Mutations in an antibody Fv directed at a Patescibacteria dodecin domain protein

The Fv covered a patch of a dodecin domain-containing protein from the Patescibacteria group, made up of the end of a helix, the loop after it and the neighbouring strands. This surface mixed lysines and exposed backbone with aliphatic and aromatic side chains.

Target sequence: MTIIKIRELIGVSEKSFEDALKNIVEHETGKGKNVTGAKVISQSVSVEDGKVREYKVNAKLAYLWKEE

Starting Fv: VH: QVQLVQSGAEVKKPGASVKVSCKASGYTFTLYPINWMRQAPGQGLEWMGWIIPVFLLTTYADKFQGRVTFTLDTSISTAYMELSRLRSDDTAVYYCARMKNLGDTDVNSLYIWGQGTLVTVSS VL: DVVMTQSPLSLPVTLGQPASISCRSSQSLLDDDGDTLLHWYLQKPGQSPQLLIYLASNRASGVPDRFSGSGSGTDFTLKISRVEAEDVGVYYCMQQIQAPYTFGQGTKLEIK

Numbering runs sequentially along each chain and follows no antibody scheme. Binder residues carry the prefix VH or VL, and residues without a prefix belong to the target. All structures and effects described here were computed, and none was confirmed by experiment.

In the starting model, CDR-H2 lay against the helix and the strand at T36 and G37, while CDR-H1 met N34 and L64. CDR-H3 reached K5, G32, K33, W65 and E68, and the VL loops gathered around G30, K31 and K33. Each variant was made from the best design so far, called the working design, and was compared with it.

Variant 1. VH P33S, VH G103L and VL D32W were predicted to destabilize the complex greatly. VL D32 in CDR-L1 had formed a salt bridge with K31, which tryptophan cannot replace. VH P33 had only grazed T29 and N34, and VH G103 had grazed W65, but replacing proline or glycine can alter the shape of a loop. The variant could not be placed reliably on the target, so its contacts were unknown.

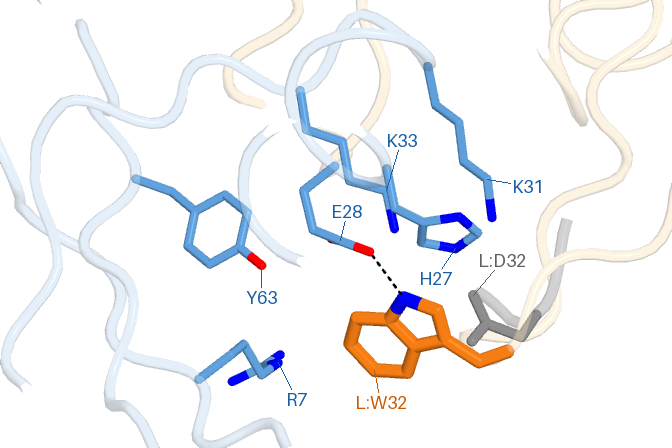
VL D32W is shown near target R7, K31 and K33, with the old side chain in gray, the new one in orange and the target residues in blue. Throughout, dashed lines are the polar contacts of just the one model drawn; the description keeps to bonds found in a majority of the models.

Variant 2. With VH F55I and VL Y101Q, the Fv was predicted to bind far more weakly. The ring of VH F55 in CDR-H2 had rested on V25, V35, T36 and G37, and VL Y101 in CDR-L3 had covered G30 and hydrogen-bonded to its backbone. No dependable binding arrangement emerged, perhaps because smaller side chains could not cover the surface under these two rings.

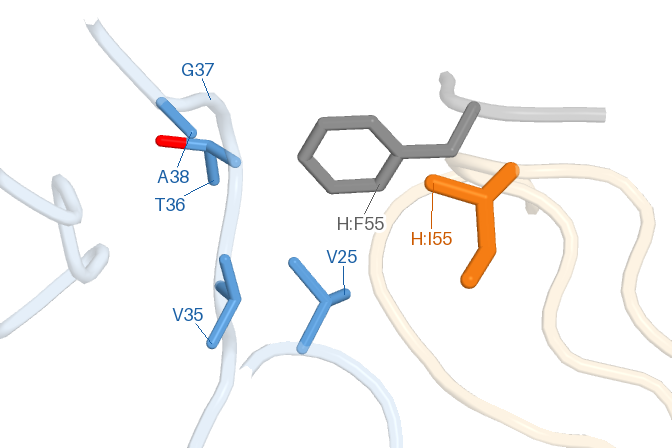
VH F55I is shown with target V25, V35, T36 and G37.

Variant 3. The pair VH I52Y and VL L37D was predicted to destabilize the complex severely. VH I52 in CDR-H2 had lain against T29, and VL L37 in CDR-L1 against K31. The new geometry was too uncertain to interpret. Tyrosine may have crowded the helix, or aspartate may have been costly to bury even beside a lysine.

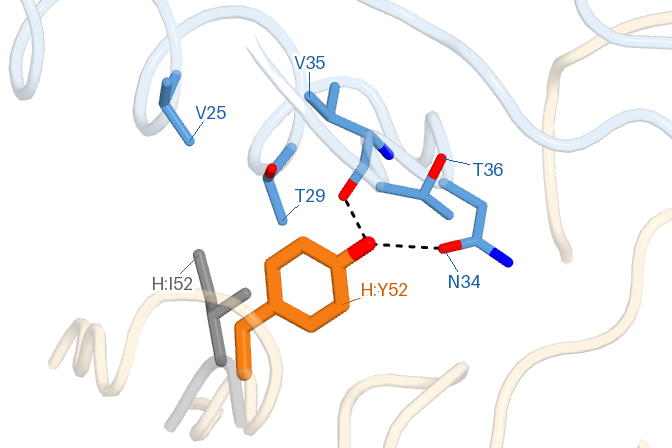
VH I52Y is shown with target V25, T29 and V35.

Variant 4. VH I52M, VH K100R and VL D31I gave an Fv predicted to bind much more weakly. The original residues had touched T29, E68 and, faintly, K31, respectively. Although both VH mutations kept the chemical class of the side chain, no reliable complex was obtained, and the old contacts did not single out a cause.

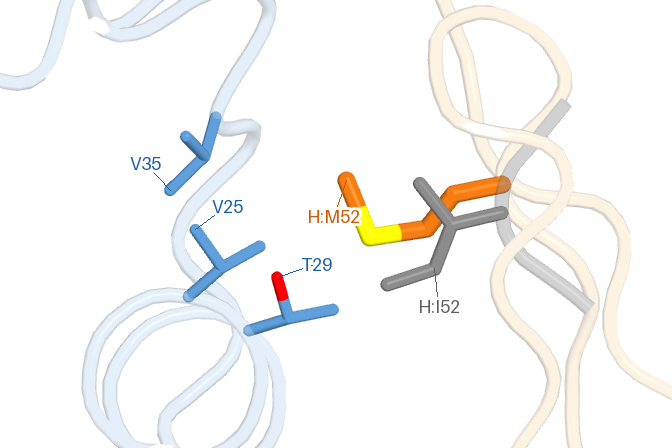
VH I52M is shown beside target V25, T29 and V35.

Variant 5. Combining VH M99Q, VL Q96N and VL Y101R was predicted to destabilize the complex greatly. VH M99 in CDR-H3 had made no consistent contact, while in CDR-L3 VL Q96 had skimmed G30 to G32 and VL Y101 had covered G30. The variant's placement was uncertain, though arginine might be a poor substitute for a ring so near the target's lysines.

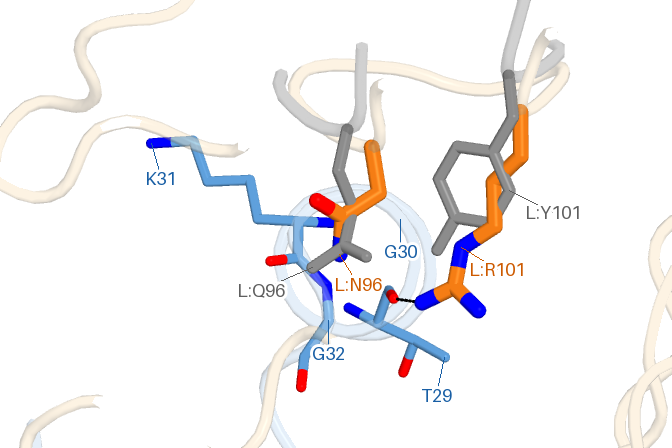
VL Q96N and VL Y101R are shown with target T29 to G32.

Variant 6. The Fv carrying VH Y32W and VL Q96T was predicted to bind more weakly. In CDR-H1, VH W32 pressed on N34 and L64, which the tyrosine had only brushed, and VL T96 kept the same marginal contacts as the glutamine. CDR-H3 also gained hydrogen bonds to W65 and K66 and a salt bridge to R7, so the contacts did not explain the decline. The starting Fv remained the working design.

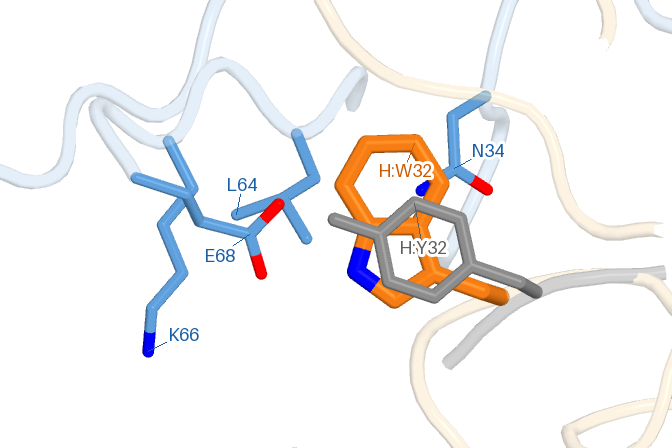
VH Y32W is shown with target N34, L64, K66 and E68.

Variant 7. VH D106L and VL I97Y were predicted to stabilize the complex. In CDR-H3, VH D106 had formed salt bridges with K5 and K33, whereas the leucine lay against K5, R7, K33 and Y63. Lysine and arginine have long hydrocarbon stems, which together with Y63 probably offered a nonpolar surface despite their charges. In CDR-L3, VL Y97 made a backbone hydrogen bond to K31, previously only grazed. The contact of VH L57 with V25 and the hydrogen bond from VH T59 to E26 were lost. The two mutations could not be judged separately, and both entered the working design.

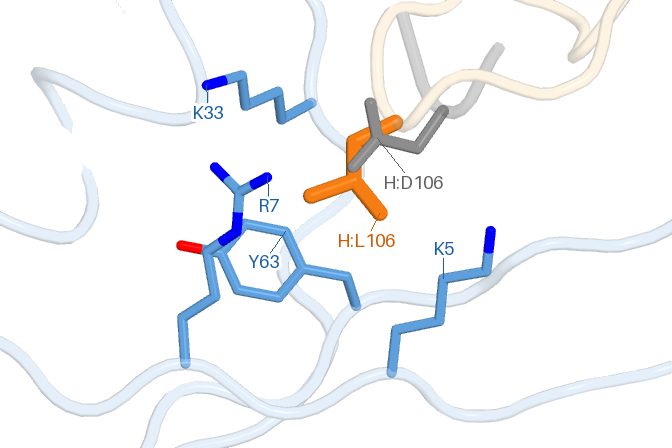
VH D106L is shown among target K5, R7, K33 and Y63.

Variant 8. With VH L31E and VL Y101W, the Fv was predicted to bind more tightly. VH E31 in CDR-H1 kept the leucine's backbone hydrogen bond to N34 and its contact with L64, and added a salt bridge to K66. VL W101 still covered G30 and bonded to its backbone, though the tyrosine's bond to the T29 backbone was gone. VH L57 regained V25 and VH T59 regained E26, while VH V107 left K33. Adding a charge pair while preserving the packing at both mutated sites may explain the gain. Both mutations were carried forward.

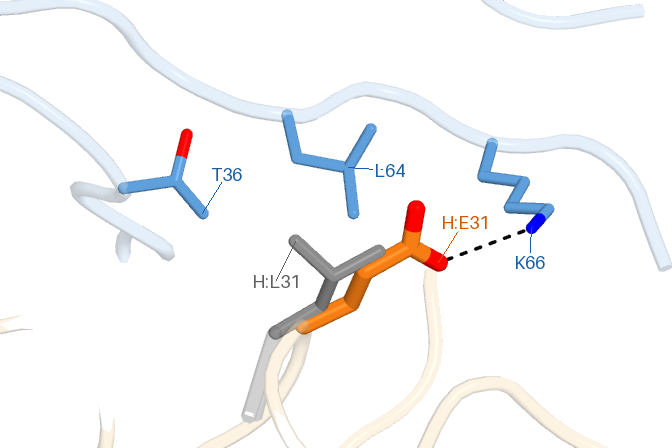
VH L31E is shown with target T36, L64 and K66.

Variant 9. VH N101K, VH S109T and the reversion VL W101Y were predicted to destabilize the complex severely. In CDR-H3, VH N101 had rested on W65 and hydrogen-bonded to the K66 backbone, while VH S109 had no lasting contact. The new complex could not be modelled with confidence. Because VL Y101 had supported a defined interface earlier, suspicion fell mainly on the VH mutations.

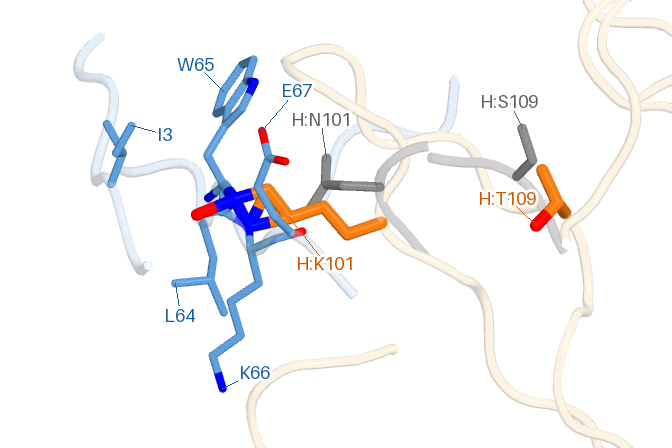
VH N101K and VH S109T are shown with target L64, W65 and K66.

Variant 10. VH F55L, VH L57I and VH R98K gave an Fv predicted to bind more weakly. VH L55 only brushed V35 and T36, where the ring had spanned helix and strand. VH I57 kept just a trace of contact with V25, where leucine had met K22, V25 and E26. In CDR-H3, VH K98 lost the arginine's salt bridge to E68. A new salt bridge from VL D31 to K33 did not make up the difference, suggesting that shape and reach mattered even in conservative exchanges.

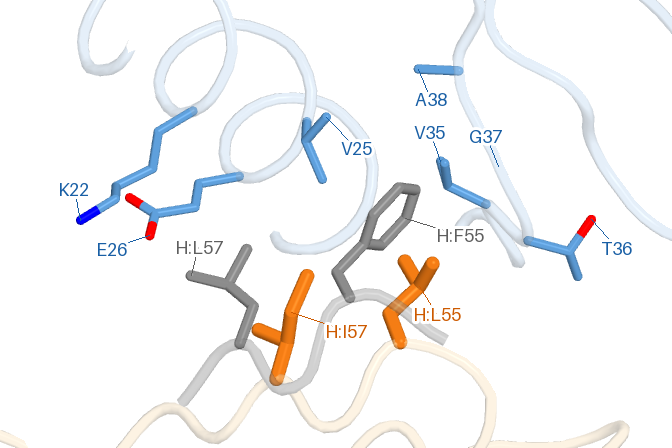
VH F55L and VH L57I are shown with target K22, V25, E26, V35 and T36.

Variant 11. Together, VH N101K and VH N108D were predicted to destabilize the complex greatly. VH K101 merely skimmed L64 to K66, without the asparagine's packing on W65 or its bond to the K66 backbone. VH D108 lost the backbone-to-backbone hydrogen bond with G32, and VL Y97 lost its bond to K31. The long, positive lysine, shared with variant 9, may have unsettled CDR-H3 near K66.

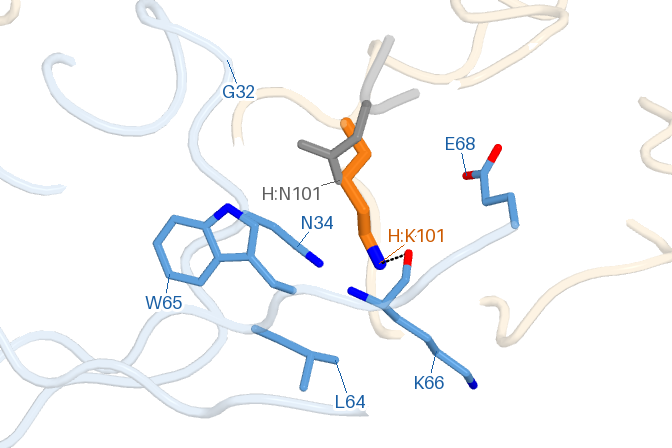
VH N101K is shown near target L64, W65 and K66, with the old binder laid onto the new pose.

Variant 12. The Fv bearing VH T105V, VL Y97S and VL Q98H was predicted to bind more weakly. VL S97 kept the backbone bond to K31, VL H98 grazed G30 as the glutamine had, and VH V105 in CDR-H3 gained a backbone bond to W65. Elsewhere, VH L57 left V25 and VL Q96 left G32, but new polar contacts also formed. These mixed changes offered no clear explanation.

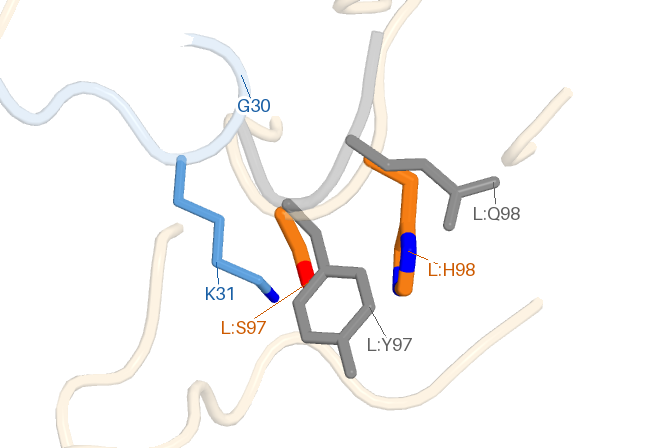
VL Y97S and VL Q98H are shown beside target G30 and K31.

Variant 13. Combining VH P53I, VH L106F and VH N108D was predicted to stabilize the complex. VH F106 kept the leucine's contacts with K5 and Y63 and exchanged R7 and K33 for I3, L64 and W65, a more hydrophobic strand surface that plausibly suited a ring. VH K100 gained a salt bridge to E68, and VH V107 returned to K33. VH I53 in CDR-H2, like the proline, made no consistent contact. VH D108 retained the backbone bond to G32, so aspartate there did not inevitably cause the loss seen in variant 11. All three mutations joined the working design.

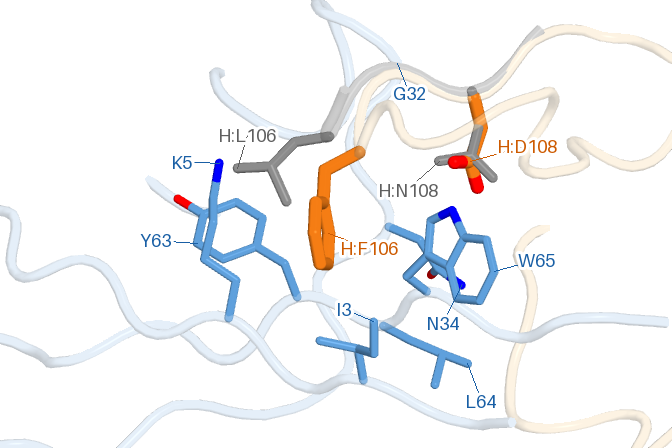
VH L106F and VH N108D are shown with target I3, K5, G32, Y63, L64 and W65.

Variant 14. With VH R98G, VH N101L and VL D31Q, the Fv was predicted to bind far more weakly. The mutations removed the arginine that paired with E68, the amide beside W65 and K66, and a CDR-L1 aspartate lightly touching K31 and K33. No trustworthy arrangement was found, possibly because CDR-H3 had lost two polar attachments to the end of the target chain.

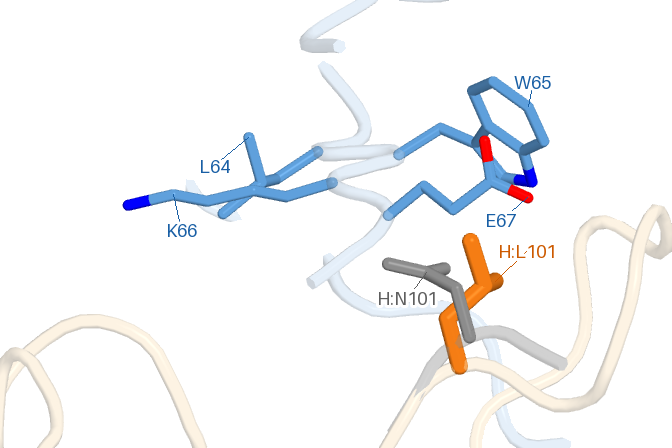
VH N101L is shown with target L64 to E67.

Variant 15. VH I52H, VH F106Y and VH V107Y were predicted to destabilize the complex severely. VH H52 stayed on T29 and added a hydrogen bond to the V35 backbone, but its neighbours VH V54 and VH L57 lost their packing on strand and helix. VH Y106 shifted from I3, L64 and W65 toward R7 and K33, while VH Y107 remained on K33. The added polar groups may have disturbed both hydrophobic patches, and new salt bridges to K5 and K31 did not compensate.

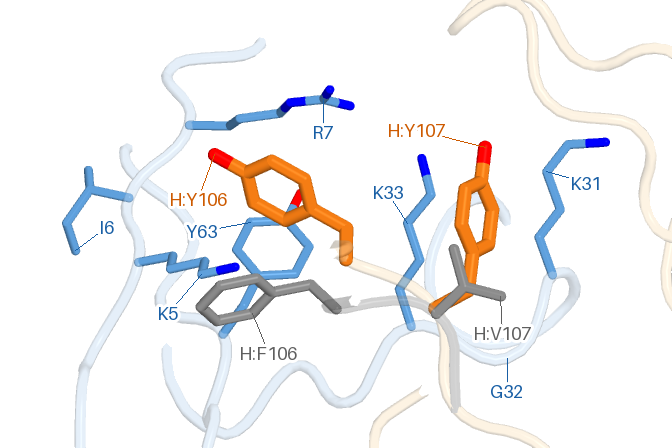
VH F106Y and VH V107Y are shown with target K5, R7, K33 and Y63.

Variant 16. VH F106D with VH D108F gave an Fv predicted to bind more weakly. VH D106 formed a salt bridge to K5 and touched K33, but gave up the ring's broad contact with the strands. VH F108 kept the backbone bond to G32 and reached N34 and W65. The salt bridge from VH K100 to E68 and the backbone bond from VH G103 to W65 disappeared. A ring two residues along apparently could not stand in for VH F106.

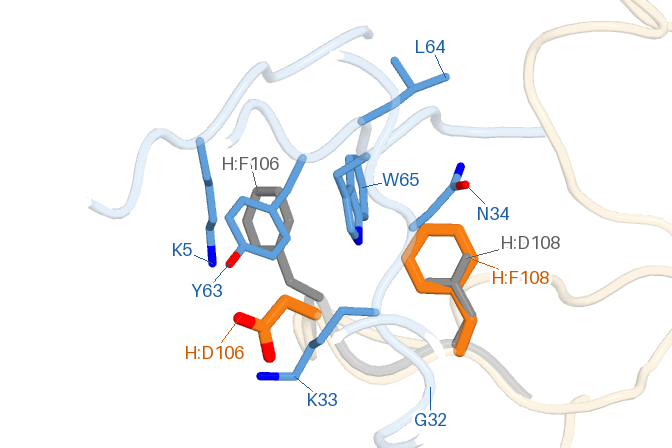
VH F106D and VH D108F are shown with target K5, G32, K33, N34 and W65.

Variant 17. The pair VH E31Q and VH F106V was predicted to destabilize the complex. VH Q31 held on to N34 and L64 but, being neutral, lost the salt bridge to K66. The smaller VH V106 touched K5, K33 and Y63 without reaching I3, L64 or W65, and VH K100 again lost its salt bridge to E68. The missing charge, the reduced packing or both could have been responsible.

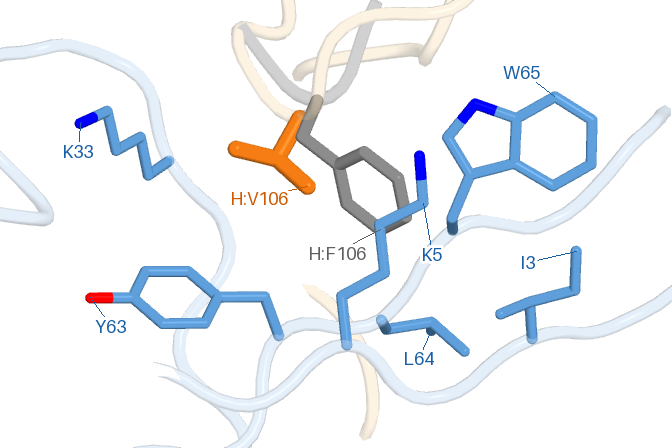
VH F106V is shown with target I3, K5, K33, Y63 and W65.

The best design overall was variant 13, which was predicted to bind far more tightly than the starting Fv and had a confidently modelled interface. It differed from the start by VH L31E, VH P53I, VH D106F, VH N108D, VL I97Y and VL Y101W.

Final Fv: VH: QVQLVQSGAEVKKPGASVKVSCKASGYTFTEYPINWMRQAPGQGLEWMGWIIIVFLLTTYADKFQGRVTFTLDTSISTAYMELSRLRSDDTAVYYCARMKNLGDTFVDSLYIWGQGTLVTVSS VL: DVVMTQSPLSLPVTLGQPASISCRSSQSLLDDDGDTLLHWYLQKPGQSPQLLIYLASNRASGVPDRFSGSGSGTDFTLKISRVEAEDVGVYYCMQQYQAPWTFGQGTKLEIK

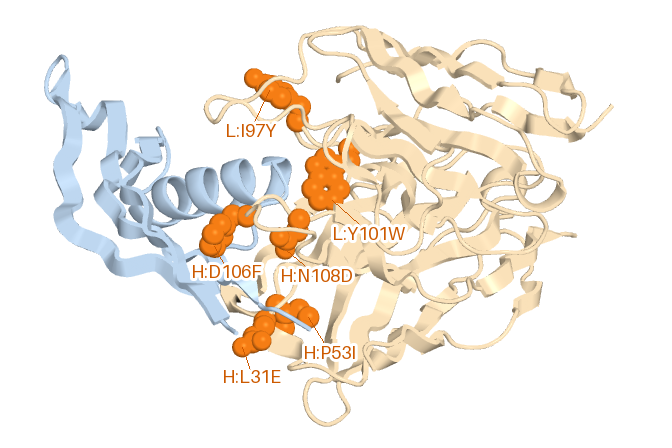
The whole final complex is shown with the target in pale blue, the binder in pale orange and the side chains that differ from the start as orange spheres.

Because every variant combined mutations, the preferences at single positions were inferred. The predictions favored nonpolar side chains on two patches of the target. One was the strand surface of I3, K5 and Y63 to W65, covered by VH F106, where designs with aspartate, valine, leucine or tyrosine fared less well. The other was the helix and adjoining strand, covered by the ring of VH F55 along with VH W50, VH I52, VH V54 and VH L57. An aromatic hydrogen-bond donor, VL W101, suited G30, while VL Y97 and VH D108 held K31 and G32 through backbone bonds that other side chains could also support.

Around this packing, the predictions favored complementary charges, with VH E31 facing K66, VL D33 facing R7 and K33, and VH R98 and VH K100 facing E68. They also favored the short, neutral amide of VH N101 beside W65 and the K66 backbone. They disfavored every variant that replaced VH I52, VH F55, VH R98 or VH N101, or that left VL position 101 without a ring, and they did not reward extra salt bridges gained at the expense of hydrophobic packing.